A nanobody against an Alicyclobacillus ComN-like regulator

The starting design was a 117-residue nanobody (VHH), modelled with all three CDRs against a ComN-like post-transcriptional regulator from Alicyclobacillus. Every structure and binding outcome here was computed, not measured.

Target sequence, possibly one domain of the protein: MDPFQLPSIAEHKAAILDLCRAKIEEFKLLGYDQVDFDEFWSYIESKVRFGIQLHELVELILSVRITDYMNYLTVNAYRQLDGGFGEPSRS

Starting nanobody, numbered sequentially and not by an antibody scheme: EVQLVESGGGLVQPGGSLRLSCVGSGRRFGLYIMGWYRQAPGQEPEFLARIFNPDDIKYADSVKGRFTISRDLAKSTVYLQMDYLKPEDTAVYYCNAESILTEREAWGQGTQVTVSS

Folding the sequences together gives this model.
């Protein structure tokens, strides 16, 4: 017996994955061929709002711009290096 | 890395109520199925409830009508409201998160719920 019934958005997993792969190929055509799928998916996860519907997720994936994605990678690299610029402790 | 921490367990009299909380960290959980399981000593783990979206909730028949799952994505938290508790509900309660699109899955360490007979 399967204790889980998949959510409606998960019923389209293959199509969503193909869309992500197509987006990554677009980045390759723009000259950015080092896009890791897991990092790209983490970017998508960072933009998701609670209760996102399928069409909103599709629109989110299709609308990713390489410049926004590269900025996300840059910010995450600084966080991994403990690279806060002394920014928050006092205003 | 995905981490889940349960809280809210304890000792309660039969007929009482408890609210369990599960706080997630290390990743955004908007594309995760969140769930609750329990395991009593010497028994197999039992599914209780899962939630993805407000309209996408499932309960095990054994707890339907007594337990309510909910979540607050802003706090990365999922809750299990347990009402009309019975001694048979005594178990360790576990929170689970499963990605809908990847192979990532996480479990909490569990919280003990004891319903005194």
């Amino acid at each position: 017996m399967d204790p889980f019934q998949l959510p409606s958005i998960a019923e389209h997993k293959a199509a969503i994955l193909d869309l992500c792969r197509a987006k990554i190929e677009e980045f390759k055509l723009l000259g950015y061929d080092q896009v890791d799928f897991d990092e790209f998916w983490s970017y998508i996860e960072s933009k998701v709002r609670f209760g996102i519907q399928l069409h909103e997720l599709v629109e989110l994936i299709l609308s990713v711009r390489i410049t926004d994605y590269m900025n996300y990678l840059t910010v995450n690299a600084y966080r991994q290096l403990d690279g806060g610029f002394g920014e928050p402790s006092r205003s | 890395e995905v981490q889940l921490v349960e809280s809210g367990g304890g000792l309660v009299q039969p007929g009482g109520s408890l609210r369990l909380s599960c706080v997630g960290s290390g990743r955004r959980f908007g594309l995760y199925i969140m769930g609750w399981y329990r395991q009593a000593p010497g028994q197999e783990p039992e599914f209780l409830a899962r939630i993805f979206n407000p309209d996408d909730i499932k309960y095990a028949d054994s707890v339907k009508g007594r337990f309510t799952i909910s979540r607050d994505l802003a706090k990365s938290t999922v809750y299990l409201q347990m009402d009309y508790l019975k001694p048979e509900d005594t178990a360790v309660y576990y929170c689970n998160a499963e990605s809908i699109l990847t192979e990532r899955e996480a479990w909490g360490q569990g919280t003990q719920v004891t319903v005194s007979s």

CDR1 lay along the target helix bearing W41 and E45, while CDR3 reached target I9, K13, I16, D38 and W41. CDR2 and nearby framework residues met the target's N-terminal stretch and the loop around F50. Mutations always refer to the nanobody, and each mutant was compared with the working design, the best one up to that point.

L31->N was predicted to be deleterious. The CDR1 leucine had rested against target W41 and V48, and with asparagine no reliable pose emerged. A small polar amide is probably a poor substitute on this hydrophobic surface.

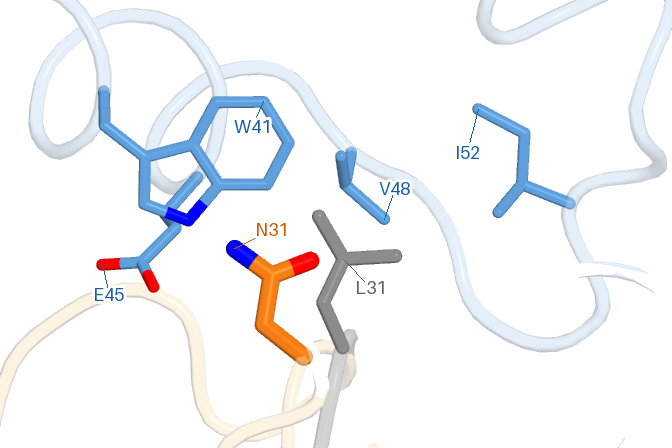
L31->N laid onto the earlier pose near target W41, E45, V48 and I52, with the old side chain gray, the new one orange and target residues blue. These views use one predicted model apiece and draw its polar contacts as dashes; only those that persist from model to model count as bonds in the text.

F52->Q/D56->N, in CDR2, was a poorer predicted binder. The phenylalanine had covered target P7 and I9, and the aspartate had also touched P7. The mutant could not be placed with confidence, perhaps for want of the aromatic ring, though the lost charge may also have mattered.

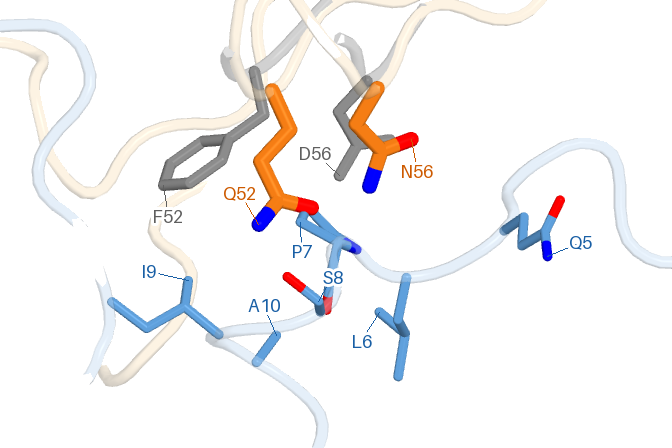
F52->Q/D56->N laid onto the earlier pose beside target Q5 through A10.

E98->Y/T102->L underperformed in silico. In CDR3, the glutamate had made no consistent target contact and the threonine had leaned on target W41. Both replacements were larger and more hydrophobic, but without a dependable model the contacts could not say which was at fault.

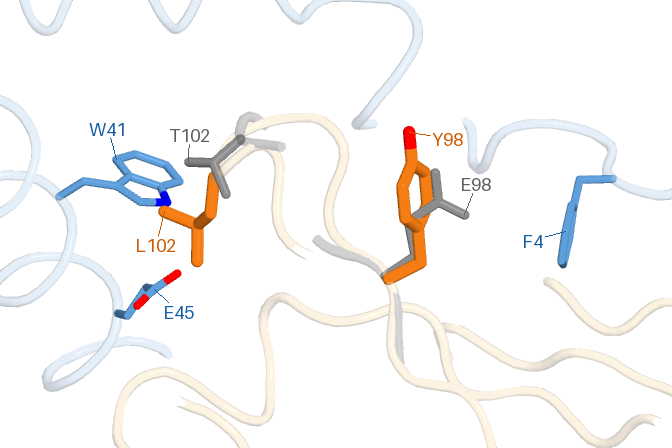
E98->Y/T102->L laid onto the earlier pose near target F4, W41 and E45.

With F52->S/P54->R, predicted affinity fell. Two nonpolar CDR2 contacts were at stake, the phenylalanine's with target P7 and I9 and the proline's with target F50. The binding mode became uncertain, plausibly because neither a small hydroxyl nor a flexible cation supplies the same packing.

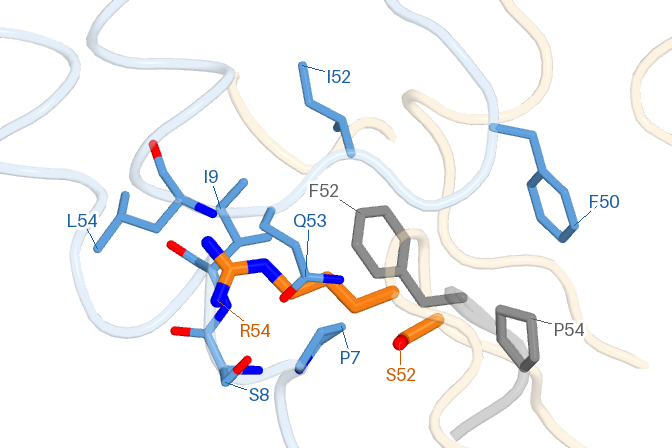
F52->S/P54->R laid onto the earlier pose near target P7, I9, F50 and I52.

L31->M/P54->R was disfavored by the calculation, and it too lacked a trustworthy pose. Methionine kept a hydrophobic side chain where leucine had met target W41 and V48, but arginine again replaced the proline beside target F50. Whether methionine alone would be tolerated remained open.

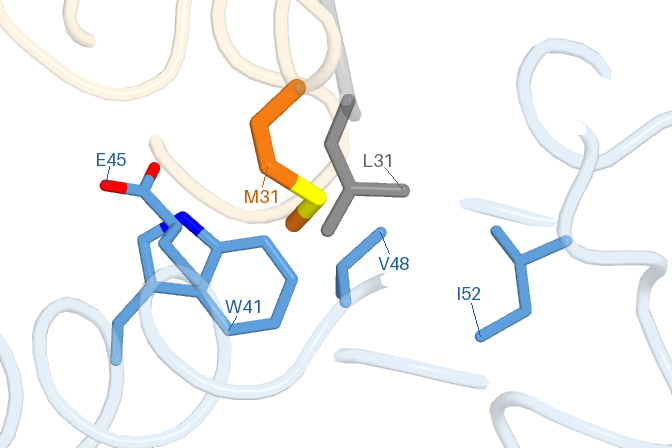
L31->M with target W41, E45, V48 and I52.

R28->P raised predicted affinity sharply and became the working design. The CDR1 arginine had lain against target E45 and S46 and hydrogen-bonded to the backbone of target V48. Proline kept the packing without that bond, and the nanobody shifted. Its L31 gained target I44 and its R104 formed a salt bridge with target E45, while its N53 left target G51. Proline restricts the backbone, so it may have held CDR1 in a shape that seats neighboring residues better.

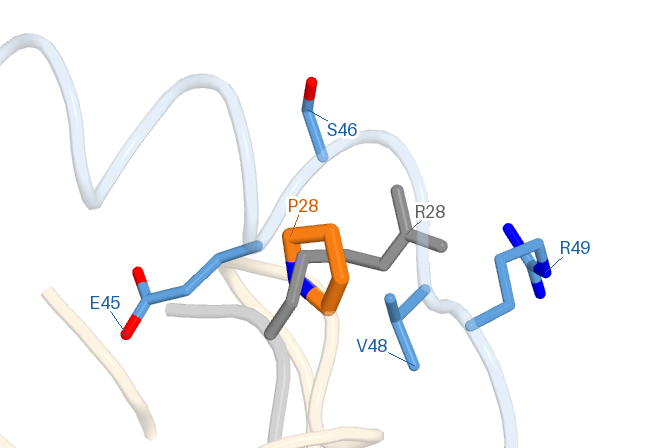
R28->P with target E45, S46, V48 and R49.

P28->R/L101->I was a much poorer predicted binder. The restored arginine only grazed target E45 and S46, and the pose moved. Nanobody R27 lost its hydrogen bond to target S42, and L31 lost target I44 and E45, although nanobody I100 gained target A10. In CDR3, isoleucine met the same target residues as leucine had: K13, I16, L17 and W41. This pointed to the loss of proline, without clearing the isoleucine.

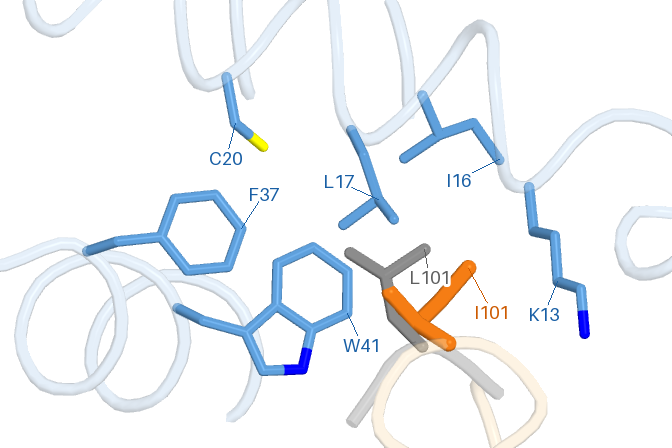
L101->I with target K13, I16, L17, C20, F37 and W41.

F52->L/K58->E lowered predicted affinity. Leucine still reached target I9, as phenylalanine had, while the glutamate gave up the lysine's faint contact with target F4. Nanobody L31 also slipped off target I44. These modest changes did not reveal whether the smaller side chain or the charge reversal was responsible.

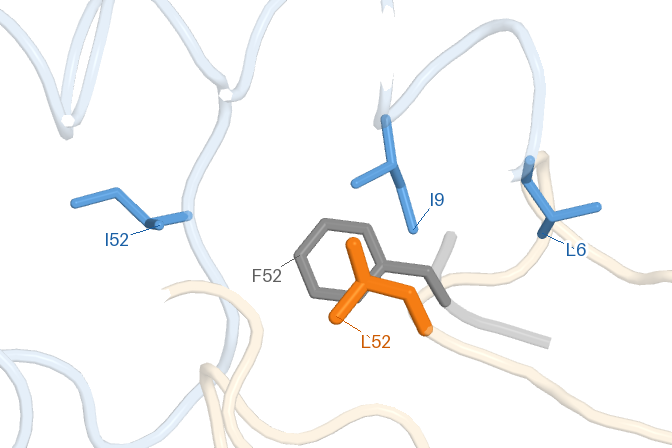
F52->L with target L6, I9 and I52.

G30->A/S99->K was predicted to be strongly deleterious. The CDR1 glycine had just brushed target V48 and G51, and the CDR3 serine had done the same at target W41 and E45. No convincing complex was found. Small residues at such close approaches may leave little room for growth, and glycine may also permit a backbone shape that alanine resists.

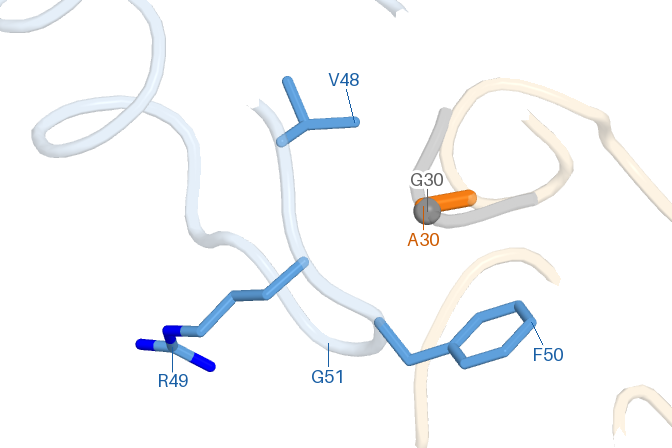
G30->A with target V48, R49, F50 and G51.

P28->S/Y32->F underperformed in silico. Serine hydrogen-bonded to the backbone of target V48 in place of proline's packing on target E45 and S46. Phenylalanine, lacking the tyrosine hydroxyl, kept only a marginal contact with E45, and nanobody R27 lost its bond to target S42. As with the original arginine, a bond to V48 accompanied a poorer prediction than proline gave.

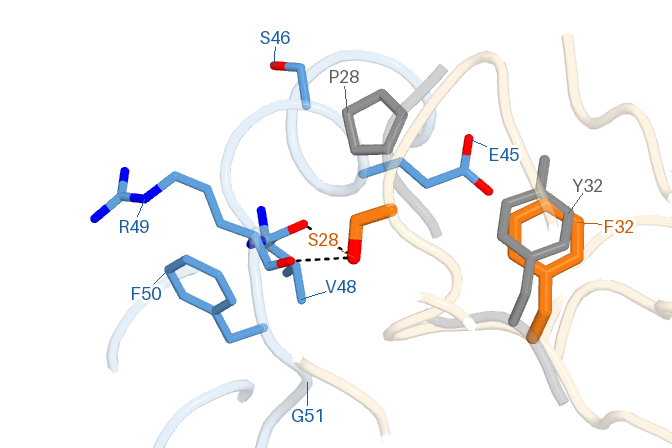
P28->S/Y32->F with target E45, S46 and V48 through G51.

For I33->P, predicted affinity fell steeply. The isoleucine had scarcely touched target L6, yet the mutant had no well-defined pose. The cause was probably structural, since this position lies where CDR1 enters a framework strand, and proline lacks the amide hydrogen used in strand pairing.

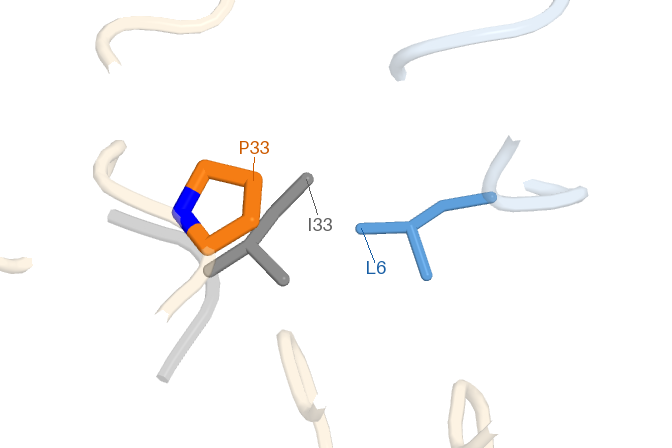
I33->P with target L6.

The calculation heavily disfavored P28->N/L31->Y. Proline had sat on target E45 and S46, and leucine had been nestled among target W41, I44, E45, V48 and L57. The mutant could not be docked reliably. Tyrosine may be too large and polar for that pocket, and asparagine would not stiffen the loop as proline can.

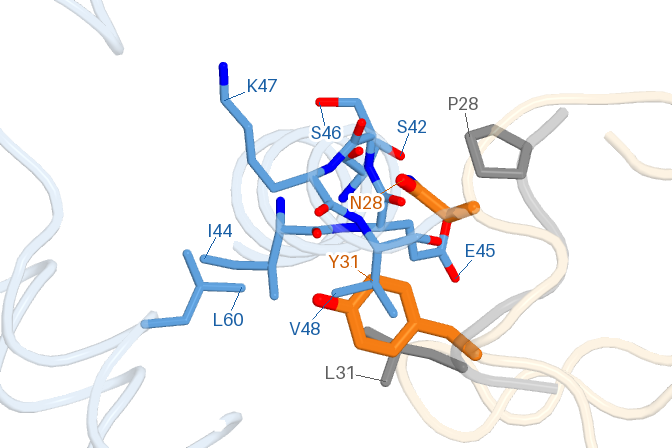
P28->N/L31->Y laid onto the earlier pose near target S42, I44, E45, S46 and V48.

R27->A/R104->E was a far poorer predicted binder. The CDR1 arginine had bonded to target S42 and paired with target E45, and the CDR3 arginine had formed salt bridges with target D38 and E45. No credible pose remained. Removing both positive charges and adding a negative one likely set the nanobody at odds with this acidic helix face.

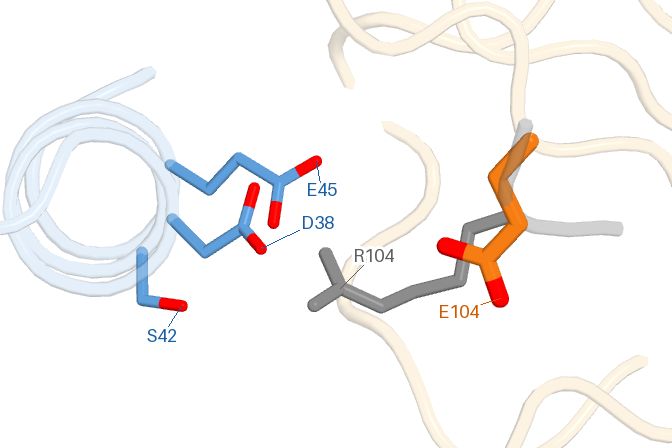
R104->E with target D38, S42 and E45.

T102->S was predicted to be neutral and was not kept. Threonine had packed against target W41, whereas serine only skimmed target D38, W41 and E45. In CDR1, R27 gained a bond to the backbone of target S42, Y32 gained one to target E45, and P28 traded target E45 for R49. Either the threonine methyl contributed little or these adjustments offset its loss.

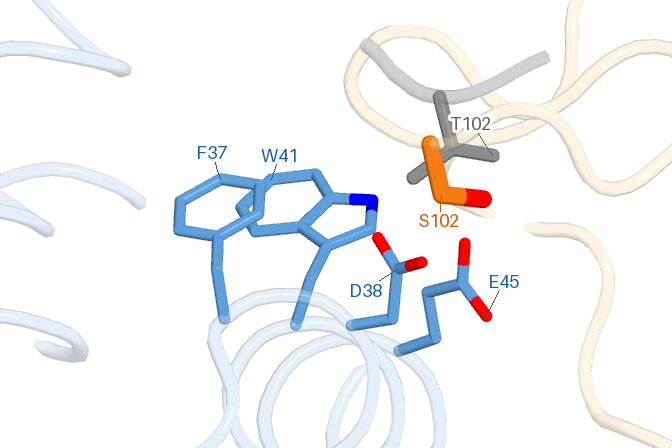
T102->S with target F37, D38, W41 and E45.

I33->L/T102->I was predicted to be beneficial, and both mutations entered the working design. At position 33, a slight contact with target L6 became a slight one with target I9. At 102, isoleucine extended threonine's contact with target W41 to F37 and D38. Nanobody D56 gained target S8 and a hydrogen bond to the backbone of target I9, while P28 lost target S46. Broader nonpolar cover of the two aromatics is a plausible explanation, but neither mutation was tested alone, and leucine at 102 had not helped when paired with E98->Y.

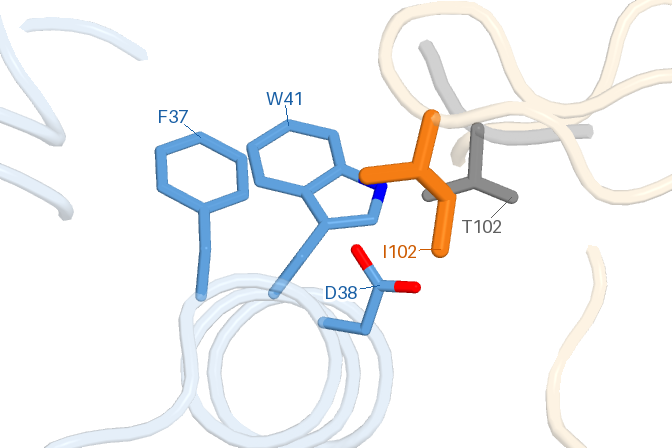
T102->I with target F37, D38 and W41.

F29->L/L33->F outperformed the working design in silico and replaced it. Neither residue at position 29 made steady contact with the target. At 33, where leucine had hardly reached target I9, phenylalanine packed against both I9 and A10. The larger ring may have filled a gap, although an effect of position 29 on the shape of CDR1 could not be excluded.

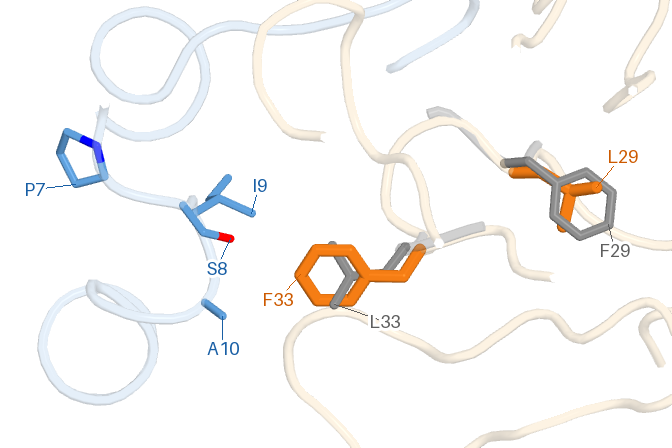
F29->L/L33->F with target P7, S8, I9 and A10.

With F52->W/L101->S, predicted affinity dropped markedly. Tryptophan retained target I9 and added packing and a backbone hydrogen bond at target I52. Serine, however, kept only W41 from the leucine's target contacts with K13, I16, L17, F37 and W41. Nanobody Y32 also lost target E45, I102 lost target F37, and N53 lost its bond to the backbone of target I52. Emptying the hydrophobic pocket seems the likelier cause, though the bulky tryptophan may have displaced its neighbors.

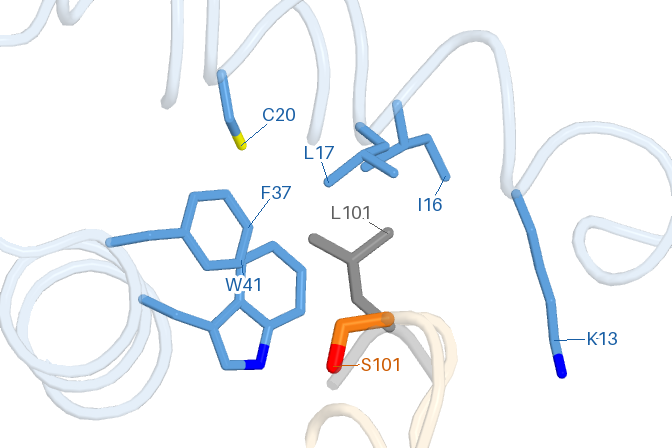
L101->S with target K13, I16, L17, C20, F37 and W41.

The best design overall carried R28->P/F29->L/I33->F/T102->I. It was a much better predicted binder than the start, with a confidently modelled interface.

Final nanobody: EVQLVESGGGLVQPGGSLRLSCVGSGRPLGLYFMGWYRQAPGQEPEFLARIFNPDDIKYADSVKGRFTISRDLAKSTVYLQMDYLKPEDTAVYYCNAESILIEREAWGQGTQVTVSS

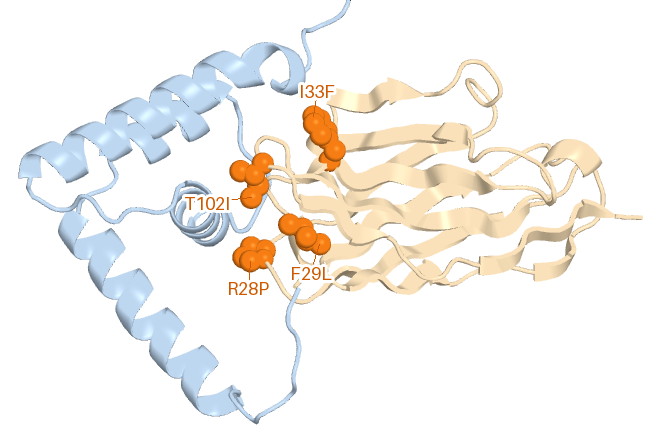
The final complex, with the target pale blue, the nanobody pale orange and side chains that differ from the start as orange spheres.

Taken together, the predictions favored hydrophobic side chains on both sides of target W41. Nanobody L31 occupied the pocket it forms with I44, V48 and L57, and L101 the one it forms with K13, I16, L17 and F37, with nanobody I102 alongside. Target I9 was covered by nanobody F33, F52 and I100, and target F50 by framework L73 and A74. The favored polar partners were nanobody R27 and R104 at the target's S42 and E45 helix face, S99 at target W41, and N53 and D56 at the backbone of target I52 and I9, respectively. Proline at nanobody position 28 gave the clearest predicted gain from a single mutation.

The calculations argued against asparagine at nanobody position 31 and proline at 33. On the less direct evidence of paired mutations, they also disfavored small polar residues at 52 or 101, tyrosine at 31, arginine at 54, extra bulk at 30 and 99, and loss of positive charge opposite the acidic helix.